The target is a bacterial sensory transduction regulator from Prevotellaceae.

Target sequence: MAFIEKLEEYLKKEGYLPEMTEFGLQFKSENLDFLSFRDDQDELFLNLFFPQIFEVTEENRQDVLVAIDKANTEVKVAKSSVRFNNAVWVGVEMLLSETYDLGDIVPRALNMMKYYRDVFYHAYAETPSGKAAIEAAQQAEKK

Starting antibody Fv, numbered sequentially along each chain: VH: QVQLVQSGAEVKKPGSSVKVSCKASGGSFTSYFIHWVRQAPGQGLEWIGRIDAKSGKTNYNQKFKGRATITADKSTSTAYMELSSLRSEDTAVYYCARLGKSKIYVFEYWGQGTLVTVSS VL: QIQLTQSPSSLSASVGDRVTITCSASSSIIFNYWYQQKPGKAPKAWIYYASNLVSGVPSRFSGSGSGTDYTLTISSLQPEDFATYYCQQHGFRVSTFGGGTKVEIK

Co-folded model of the target and the binder:
Amino acid sequence: MAFIEKLEEYLKKEGYLPEMTEFGLQFKSENLDFLSFRDDQDELFLNLFFPQIFEVTEENRQDVLVAIDKANTEVKVAKSSVRFNNAVWVGVEMLLSETYDLGDIVPRALNMMKYYRDVFYHAYAETPSGKAAIEAAQQAEKK
Amino acid sequence: QVQLVQSGAEVKKPGSSVKVSCKASGGSFTSYFIHWVRQAPGQGLEWIGRIDAKSGKTNYNQKFKGRATITADKSTSTAYMELSSLRSEDTAVYYCARLGKSKIYVFEYWGQGTLVTVSS
Amino acid sequence: QIQLTQSPSSLSASVGDRVTITCSASSSIIFNYWYQQKPGKAPKAWIYYASNLVSGVPSRFSGSGSGTDYTLTISSLQPEDFATYYCQQHGFRVSTFGGGTKVEIK
């Protein structure tokens, strides 16, 4: 049984209602979308992703990279990068021993990725682009 | 080498159904999904739906839900797309397509296309 | 379900012209692709992940974009480039094509 199918069984057992696709698994946790990509070449490798937490544009790219670097420094295990040339993705990617326990790993990984998002948002809010977005929102609220 | 070979052209009357076949060779049939895409004359590409050849699970473009039925036969490595309640606007070339092995997830393999003509 | 709007729907251009085609998504997409199609033929994959050329695609083609807005550019149009170009998004369950952009000889 491939690792992605073992992950699917775990998620079903825990009540997540995962959906298998040709890319991997999609599931929800607390109304947030999470993914795991299929990799049948490596059965001792876990990947979990919290996709598209922030849109990347030409205008904000430099400030996004600064916020990524800060959040990557501050948060253990969960890290982010710009993926598929369009958005910030948070991931937990880890090597597994043959005696891994998904019950020890998956809930903690999901929580770490949710926490990472909050750290990233605060870091981005301190950049020039983030400050500009806050000011624009405050001006719109006055109207 | 991966090949997708489709059934021949069909002429149908409005209100009838058509079932197009797509036989896959050169790879593991159950390791991939088969997608169906159509193109009306002079018009763009339109994704119809897909099937997981292993589980039989399907997903459809909402436009075709209720009229399109996609099935697979593992024993013959063949996928089928049936479209019911045909109308003249269903006249199109129907393609089956499959992703390549690479993780770039493009439609690398396409069938030759099946012309379905709906006329009275 | 995500909708893709291509612009323009058609254009006329001469050999050597710079051509730009746009694709706008109704919401953020995971995978942006471009396909080239010539009359009577199945589409061919052309650009993947917004900006990467499929093997064998000439370097005069480029792609760019992120979020909801993507472009395909031909820096110096050649006779073999007269075709219809489709953008595509490929989600985990459903896929969507843009309406296509037909590039014609002026």

All structures are modeled, and every binding outcome is a prediction from the modeled interface, not a measurement.

## Variant 1

Heavy L99A with light F92I gives a large predicted loss relative to the starting design. In CDR-H3, heavy Leu99 rests against target Glu22 and Phe23, whereas alanine only grazes Glu22. In CDR-L3, light Phe92 spans target Thr21, Phe23, Gln26, Leu35 and Phe37; isoleucine retains only Gln26. Both smaller side chains withdraw from Phe23, so reduced hydrophobic burial is a likely cause.

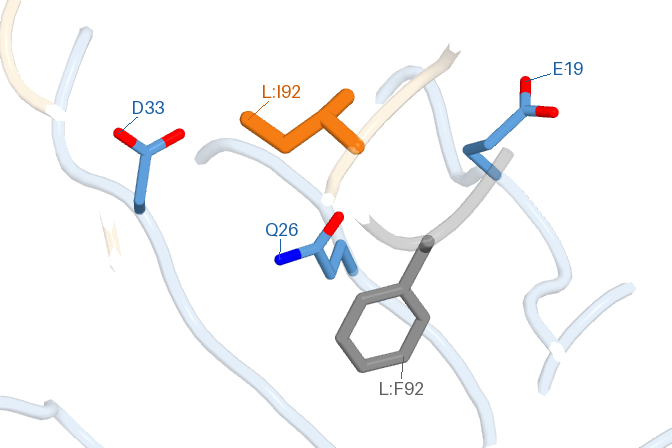
Light F92I near target Glu19, Gln26 and Asp33, with the old binder laid onto the new pose (old side chain gray, new orange, target residues blue). The close-ups each come from a single predicted structure, whose polar contacts are dashed; only those that persist from model to model count as bonds in the text.

## Variant 2

Heavy K103N with light S51D scores below the starting design. Heavy Lys103 in CDR-H3 hydrogen-bonds to the backbone of target Arg38, a contact the shorter asparagine loses. Light Asp51 in CDR-L2 gains a hydrogen bond to target Asn86, but this may not offset losing both the Arg38 bond and the salt bridge from heavy Lys54 to target Glu5.

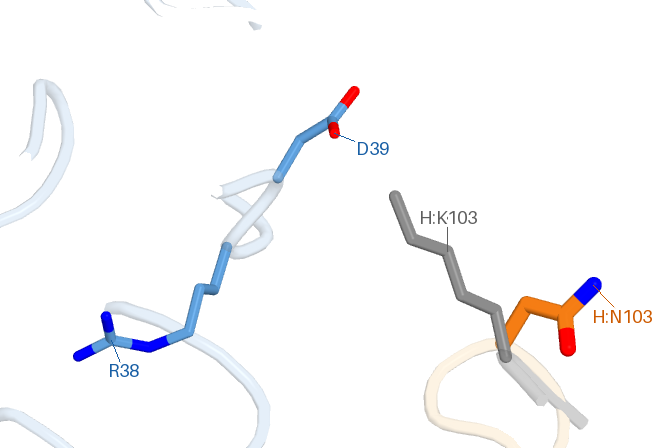
Heavy K103N beside target Arg38 and Asp39.

## Variant 3

Heavy D52N/L99I with light I30L/N32F is predicted to improve binding and becomes the best design so far. In CDR-L1, light Leu30 keeps the contact with target Trp89 and also reaches Phe23, while the backbones of light Leu30 and Phe32 gain hydrogen bonds to target Asn85. Heavy Asn52 only brushes target Met20, and heavy Ile99 retains target Glu22 but not Phe23. The new CDR-L1 contacts plausibly account for the gain, although no mutation is isolated.

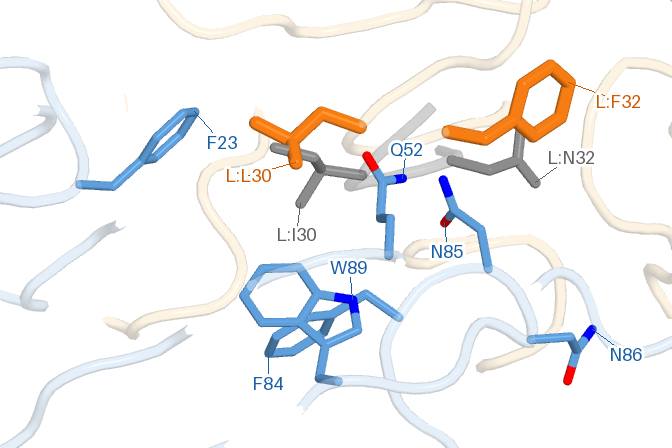
Light I30L/N32F among target Phe23, Asn85 and Trp89.

## Variant 4

With light S28T/F31K, predicted affinity decreases. Light residue 28 stays peripheral, and light Lys31 still lies against target Phe23 and Phe84, as the phenylalanine did. A flexible, charged side chain is probably a poorer partner for these rings than another aromatic ring.

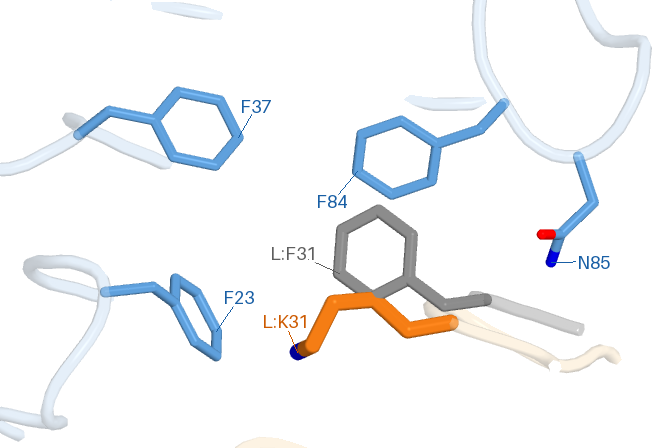
Light F31K with target Phe23, Phe37, Phe84 and Asn85.

## Variant 5

Heavy F33K produces a predicted loss. The CDR-H1 lysine preserves the ring's contacts with target Thr21 and Glu22 and adds a hydrogen bond to the Thr21 backbone. However, light His90 loses target Glu22 and Phe23, and light Arg93 loses its bond to target Gln26. The disturbance to neighbors may outweigh the added bond.

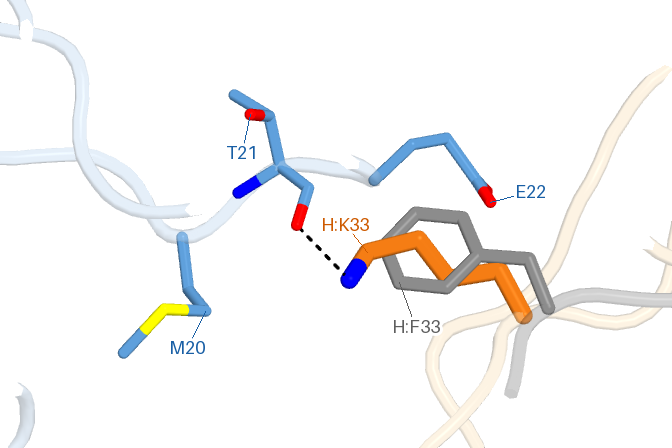
Heavy F33K beside target Met20, Thr21 and Glu22.

## Variant 6

Heavy K101E with light I29V scores above variant 3 and is carried forward as the best design so far. Heavy residue 101 has no stable target contact in either form, and light Val29 keeps the backbone hydrogen bond to target Gln52. The only addition is light Ala50 against target Asn85, so the contacts leave the gain largely unexplained.

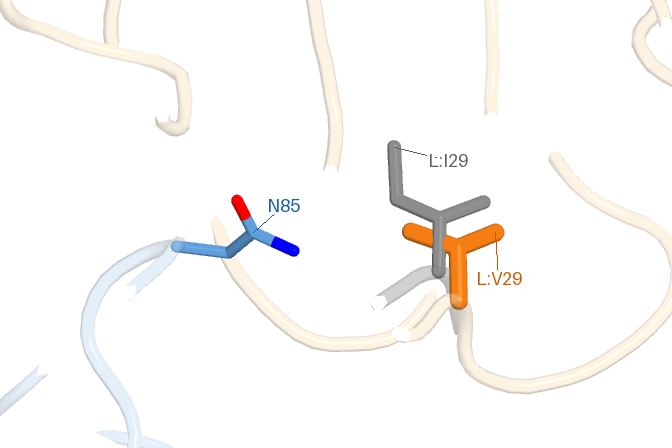
Light I29V with target Asn85.

## Variant 7

Light F32L/S51D/F92Y/R93T leaves predicted affinity about unchanged and is not retained. Light Leu32 preserves the backbone bond to target Asn85, light Asp51 bonds to target Asn86, and light Tyr92 adds contacts with target Phe23 and Leu35. Light Thr93 still touches target Glu19 but gives up arginine's salt bridge to it and hydrogen bond to Gln26. These changes may cancel.

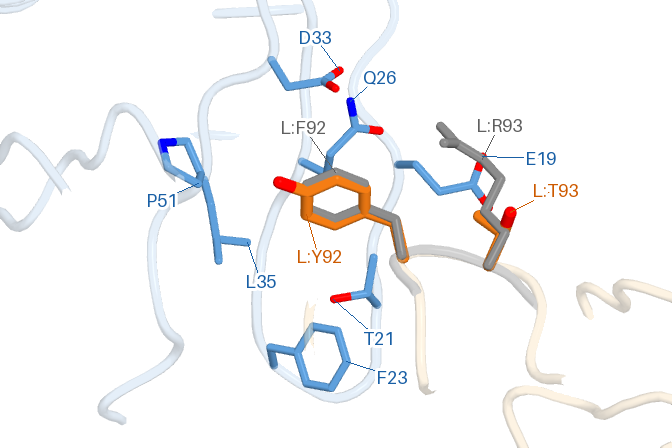
Light F92Y/R93T near target Glu19, Phe23, Gln26 and Leu35.

## Variant 8

Heavy N59S with light S51R scores about level with variant 6, which stays in place. Heavy Ser59 in CDR-H2 gives up only a marginal contact with target Glu19. Light Arg51 lies along target Asn86 and hydrogen-bonds to it, where serine hardly reached, but light Leu30 loses its backbone bond to target Asn85, suggesting an even exchange.

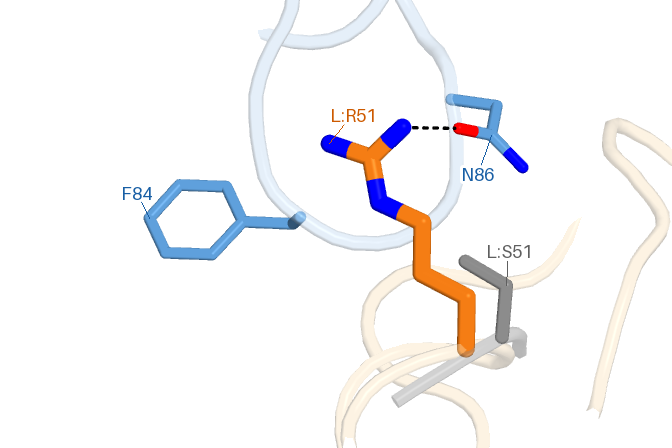
Light S51R beside target Phe84 and Asn86.

## Variant 9

Light H90Y/R93Y brings no clear predicted change and is set aside. Light Tyr90, like histidine, hydrogen-bonds to target Glu22 and contacts Phe23. Light Tyr93 loses the salt bridge to target Glu19 but stays against it and still bonds to Gln26. The two tyrosines appear to reproduce most of the original CDR-L3 interactions.

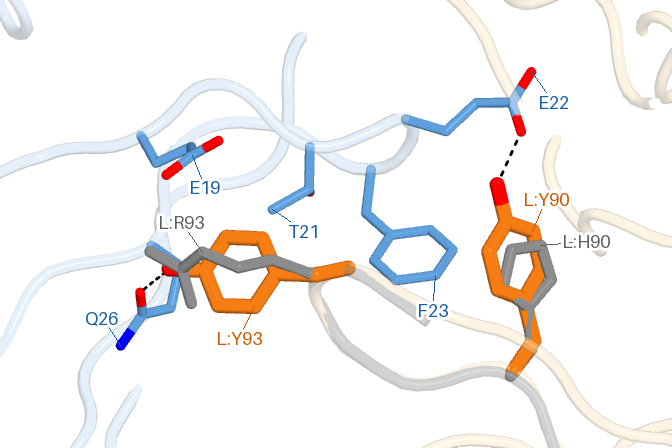
Light H90Y/R93Y with target Glu19, Glu22, Phe23 and Gln26.

## Variant 10

Light F32Y is predicted to impair binding. Either residue bonds to target Asn85 through its backbone, and heavy Arg50 even gains a salt bridge to target Glu19. The contacts do not explain why the added hydroxyl is unfavorable.

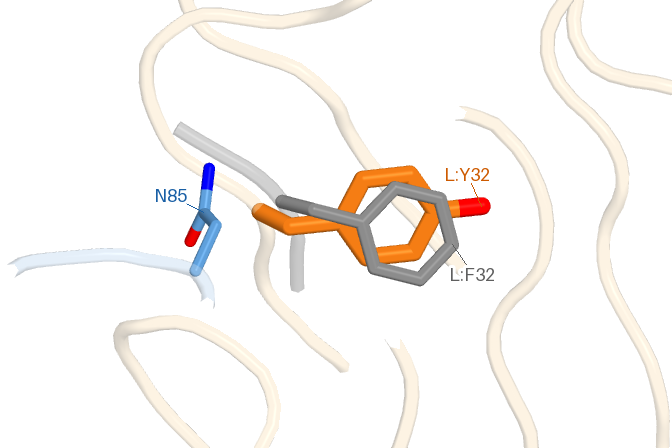
Light F32Y beside target Asn85.

## Variant 11

The light L30I/R93S variant is less likely to bind, by the model. Light Ile30, branched closer to the backbone than leucine, retains target Asn85 and Trp89 but loses Phe23. Light Ser93 scarcely reaches target Glu19 and makes no bond to Gln26. Either loss could be responsible, and new bonds from heavy Arg50 and Asn59 to target Glu19 apparently do not compensate.

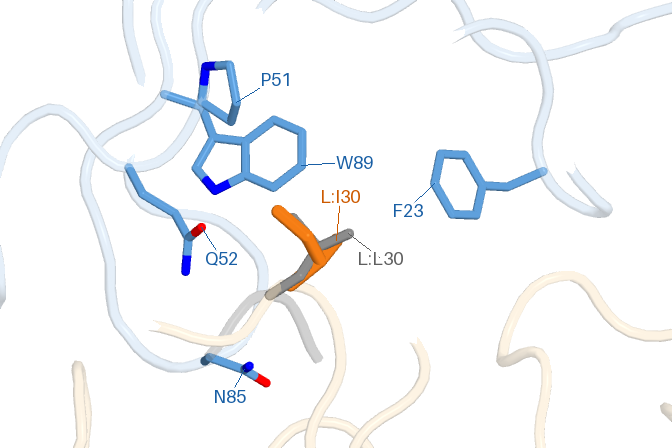
Light L30I among target Phe23, Asn85 and Trp89.

## Variant 12

Heavy S31K/K103G with light H90K/S95A scores about the same as variant 6 and is not adopted. Light Lys90 replaces histidine's contacts with a salt bridge to target Glu22, while heavy Gly103 loses the bond to the target Arg38 backbone. Heavy residue 31 and light residue 95 make no persistent target contact before or after. A favorable change may be masked by an unfavorable one.

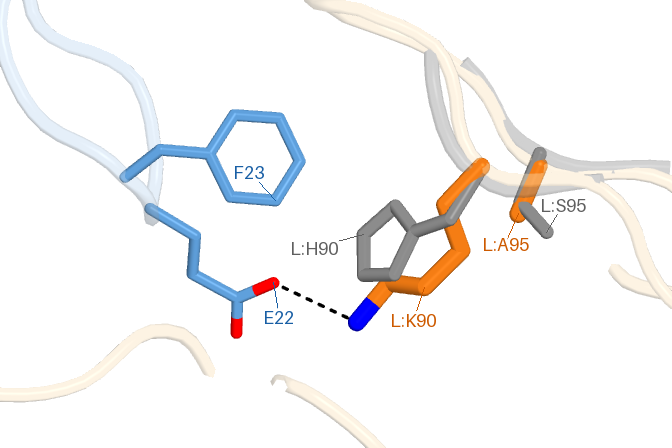
Light H90K/S95A with target Glu22 and Phe23.

## Variant 13

Heavy E108D is predicted to be roughly neutral and is not kept. Neither acid at this CDR-H3 position steadily engages the target. Elsewhere, target Glu22 trades its hydrogen bond with light His90 for a salt bridge with heavy Arg50, and light Phe92 loses target Thr21, with little apparent net effect.

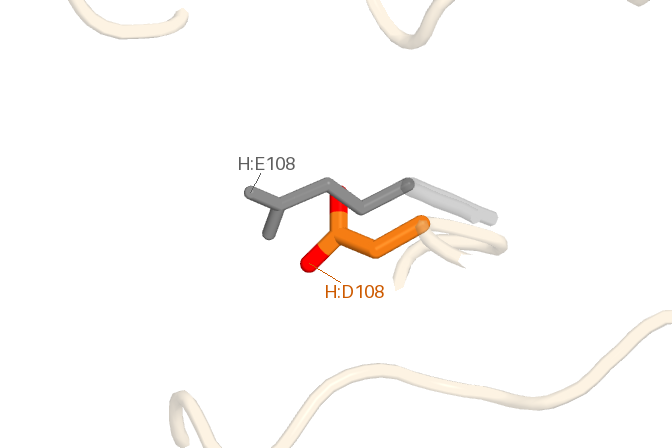
Heavy E108D, with no target residue close enough to draw.

## Variant 14

Predicted affinity decreases with heavy R50H and light H90N. Light Asn90 only grazes target Glu22, losing histidine's hydrogen bond to it and the contact with Phe23. In CDR-H2, heavy His50 loses arginine's marginal contacts with target Thr21 and Glu22. Shortening both side chains probably leaves that carboxylate less well complemented.

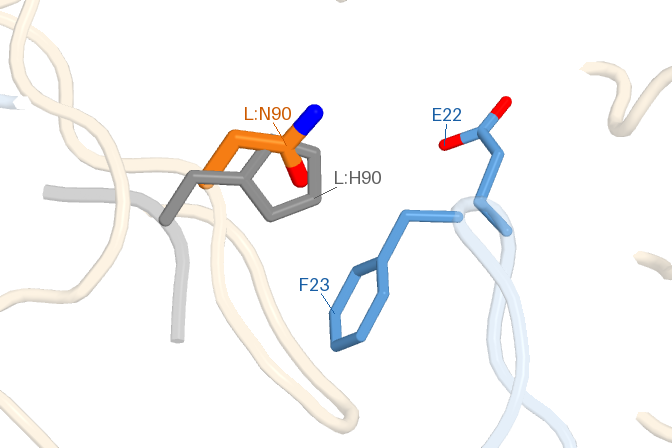
Light H90N near target Glu22 and Phe23.

## Variant 15

Light F31I/G91E scores far below the best design so far. Light Phe31 contacts target Phe23, Phe37 and Phe84, whereas isoleucine reaches only Phe23. Light Glu91 loses glycine's faint contact with target Phe23 and adds a charge with no target partner. Breaking up the aromatic cluster is a plausible cause, though replacing glycine may also distort CDR-L3.

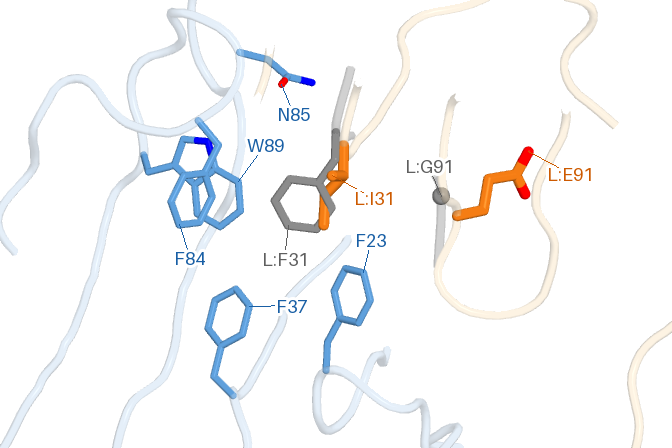
Light F31I/G91E with target Phe23, Phe37 and Phe84.

## Variant 16

Light H90K alone gives a predicted gain over variant 6 and is retained. Histidine's hydrogen bond to target Glu22 and contact with Phe23 give way to a salt bridge with Glu22, suggesting that charge pairing is worth more here than the ring contact. The other mutations in variant 12 therefore seem to offset this benefit, perhaps through the loss of heavy Lys103.

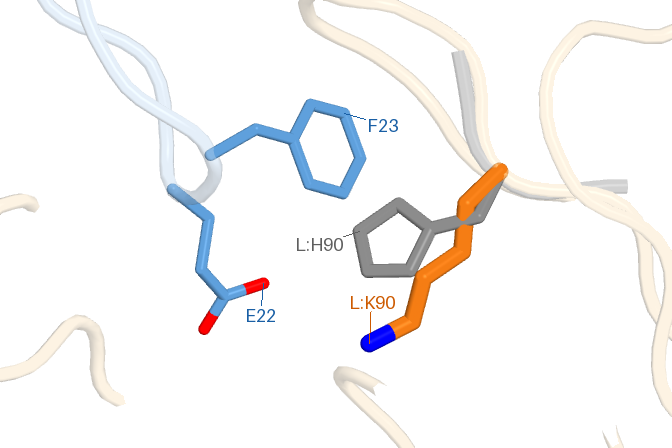
Light H90K beside target Glu22 and Phe23.

## Final design

Variant 16 is the best overall, with a large predicted gain over the start. It carries heavy D52N/L99I/K101E and light I29V/I30L/N32F/H90K.

Final sequence: VH: QVQLVQSGAEVKKPGSSVKVSCKASGGSFTSYFIHWVRQAPGQGLEWIGRINAKSGKTNYNQKFKGRATITADKSTSTAYMELSSLRSEDTAVYYCARIGESKIYVFEYWGQGTLVTVSS VL: QIQLTQSPSSLSASVGDRVTITCSASSSVLFFYWYQQKPGKAPKAWIYYASNLVSGVPSRFSGSGSGTDYTLTISSLQPEDFATYYCQQKGFRVSTFGGGTKVEIK

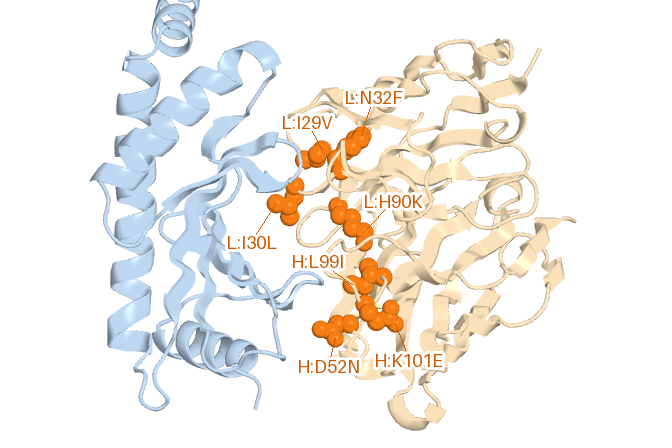
The whole final complex, with the target pale blue, the binder pale orange and side chains that differ from the start as orange spheres.

## What the predictions favor

The predictions favor hydrophobic coverage of target Phe23, Phe37, Phe84 and Trp89, supplied by leucine at light 30, phenylalanine at light 31 and the unvaried heavy Tyr105. Nearby, they favor aromatic rings at light 92 and heavy 33 and a bulky aliphatic residue at heavy 99. The CDR-L1 backbone adds hydrogen bonds to target Gln52 and Asn85.

Among polar contacts, the clearest preference is lysine at light 90, paired with target Glu22. Lysine at heavy 103 appears worth keeping for its bond to the target Arg38 backbone. Light 93 seems to need contact with target Glu19 more than a positive charge, since threonine and tyrosine are tolerated in combination with other mutations.

Lysine at heavy 33 and tyrosine at light 32 are each disfavored on their own. Combined mutations also argue, less directly, against removing the ring at light 31 or 92, placing an acid at light 91, or shortening heavy 99, light 90 or light 93 until they scarcely reach the target.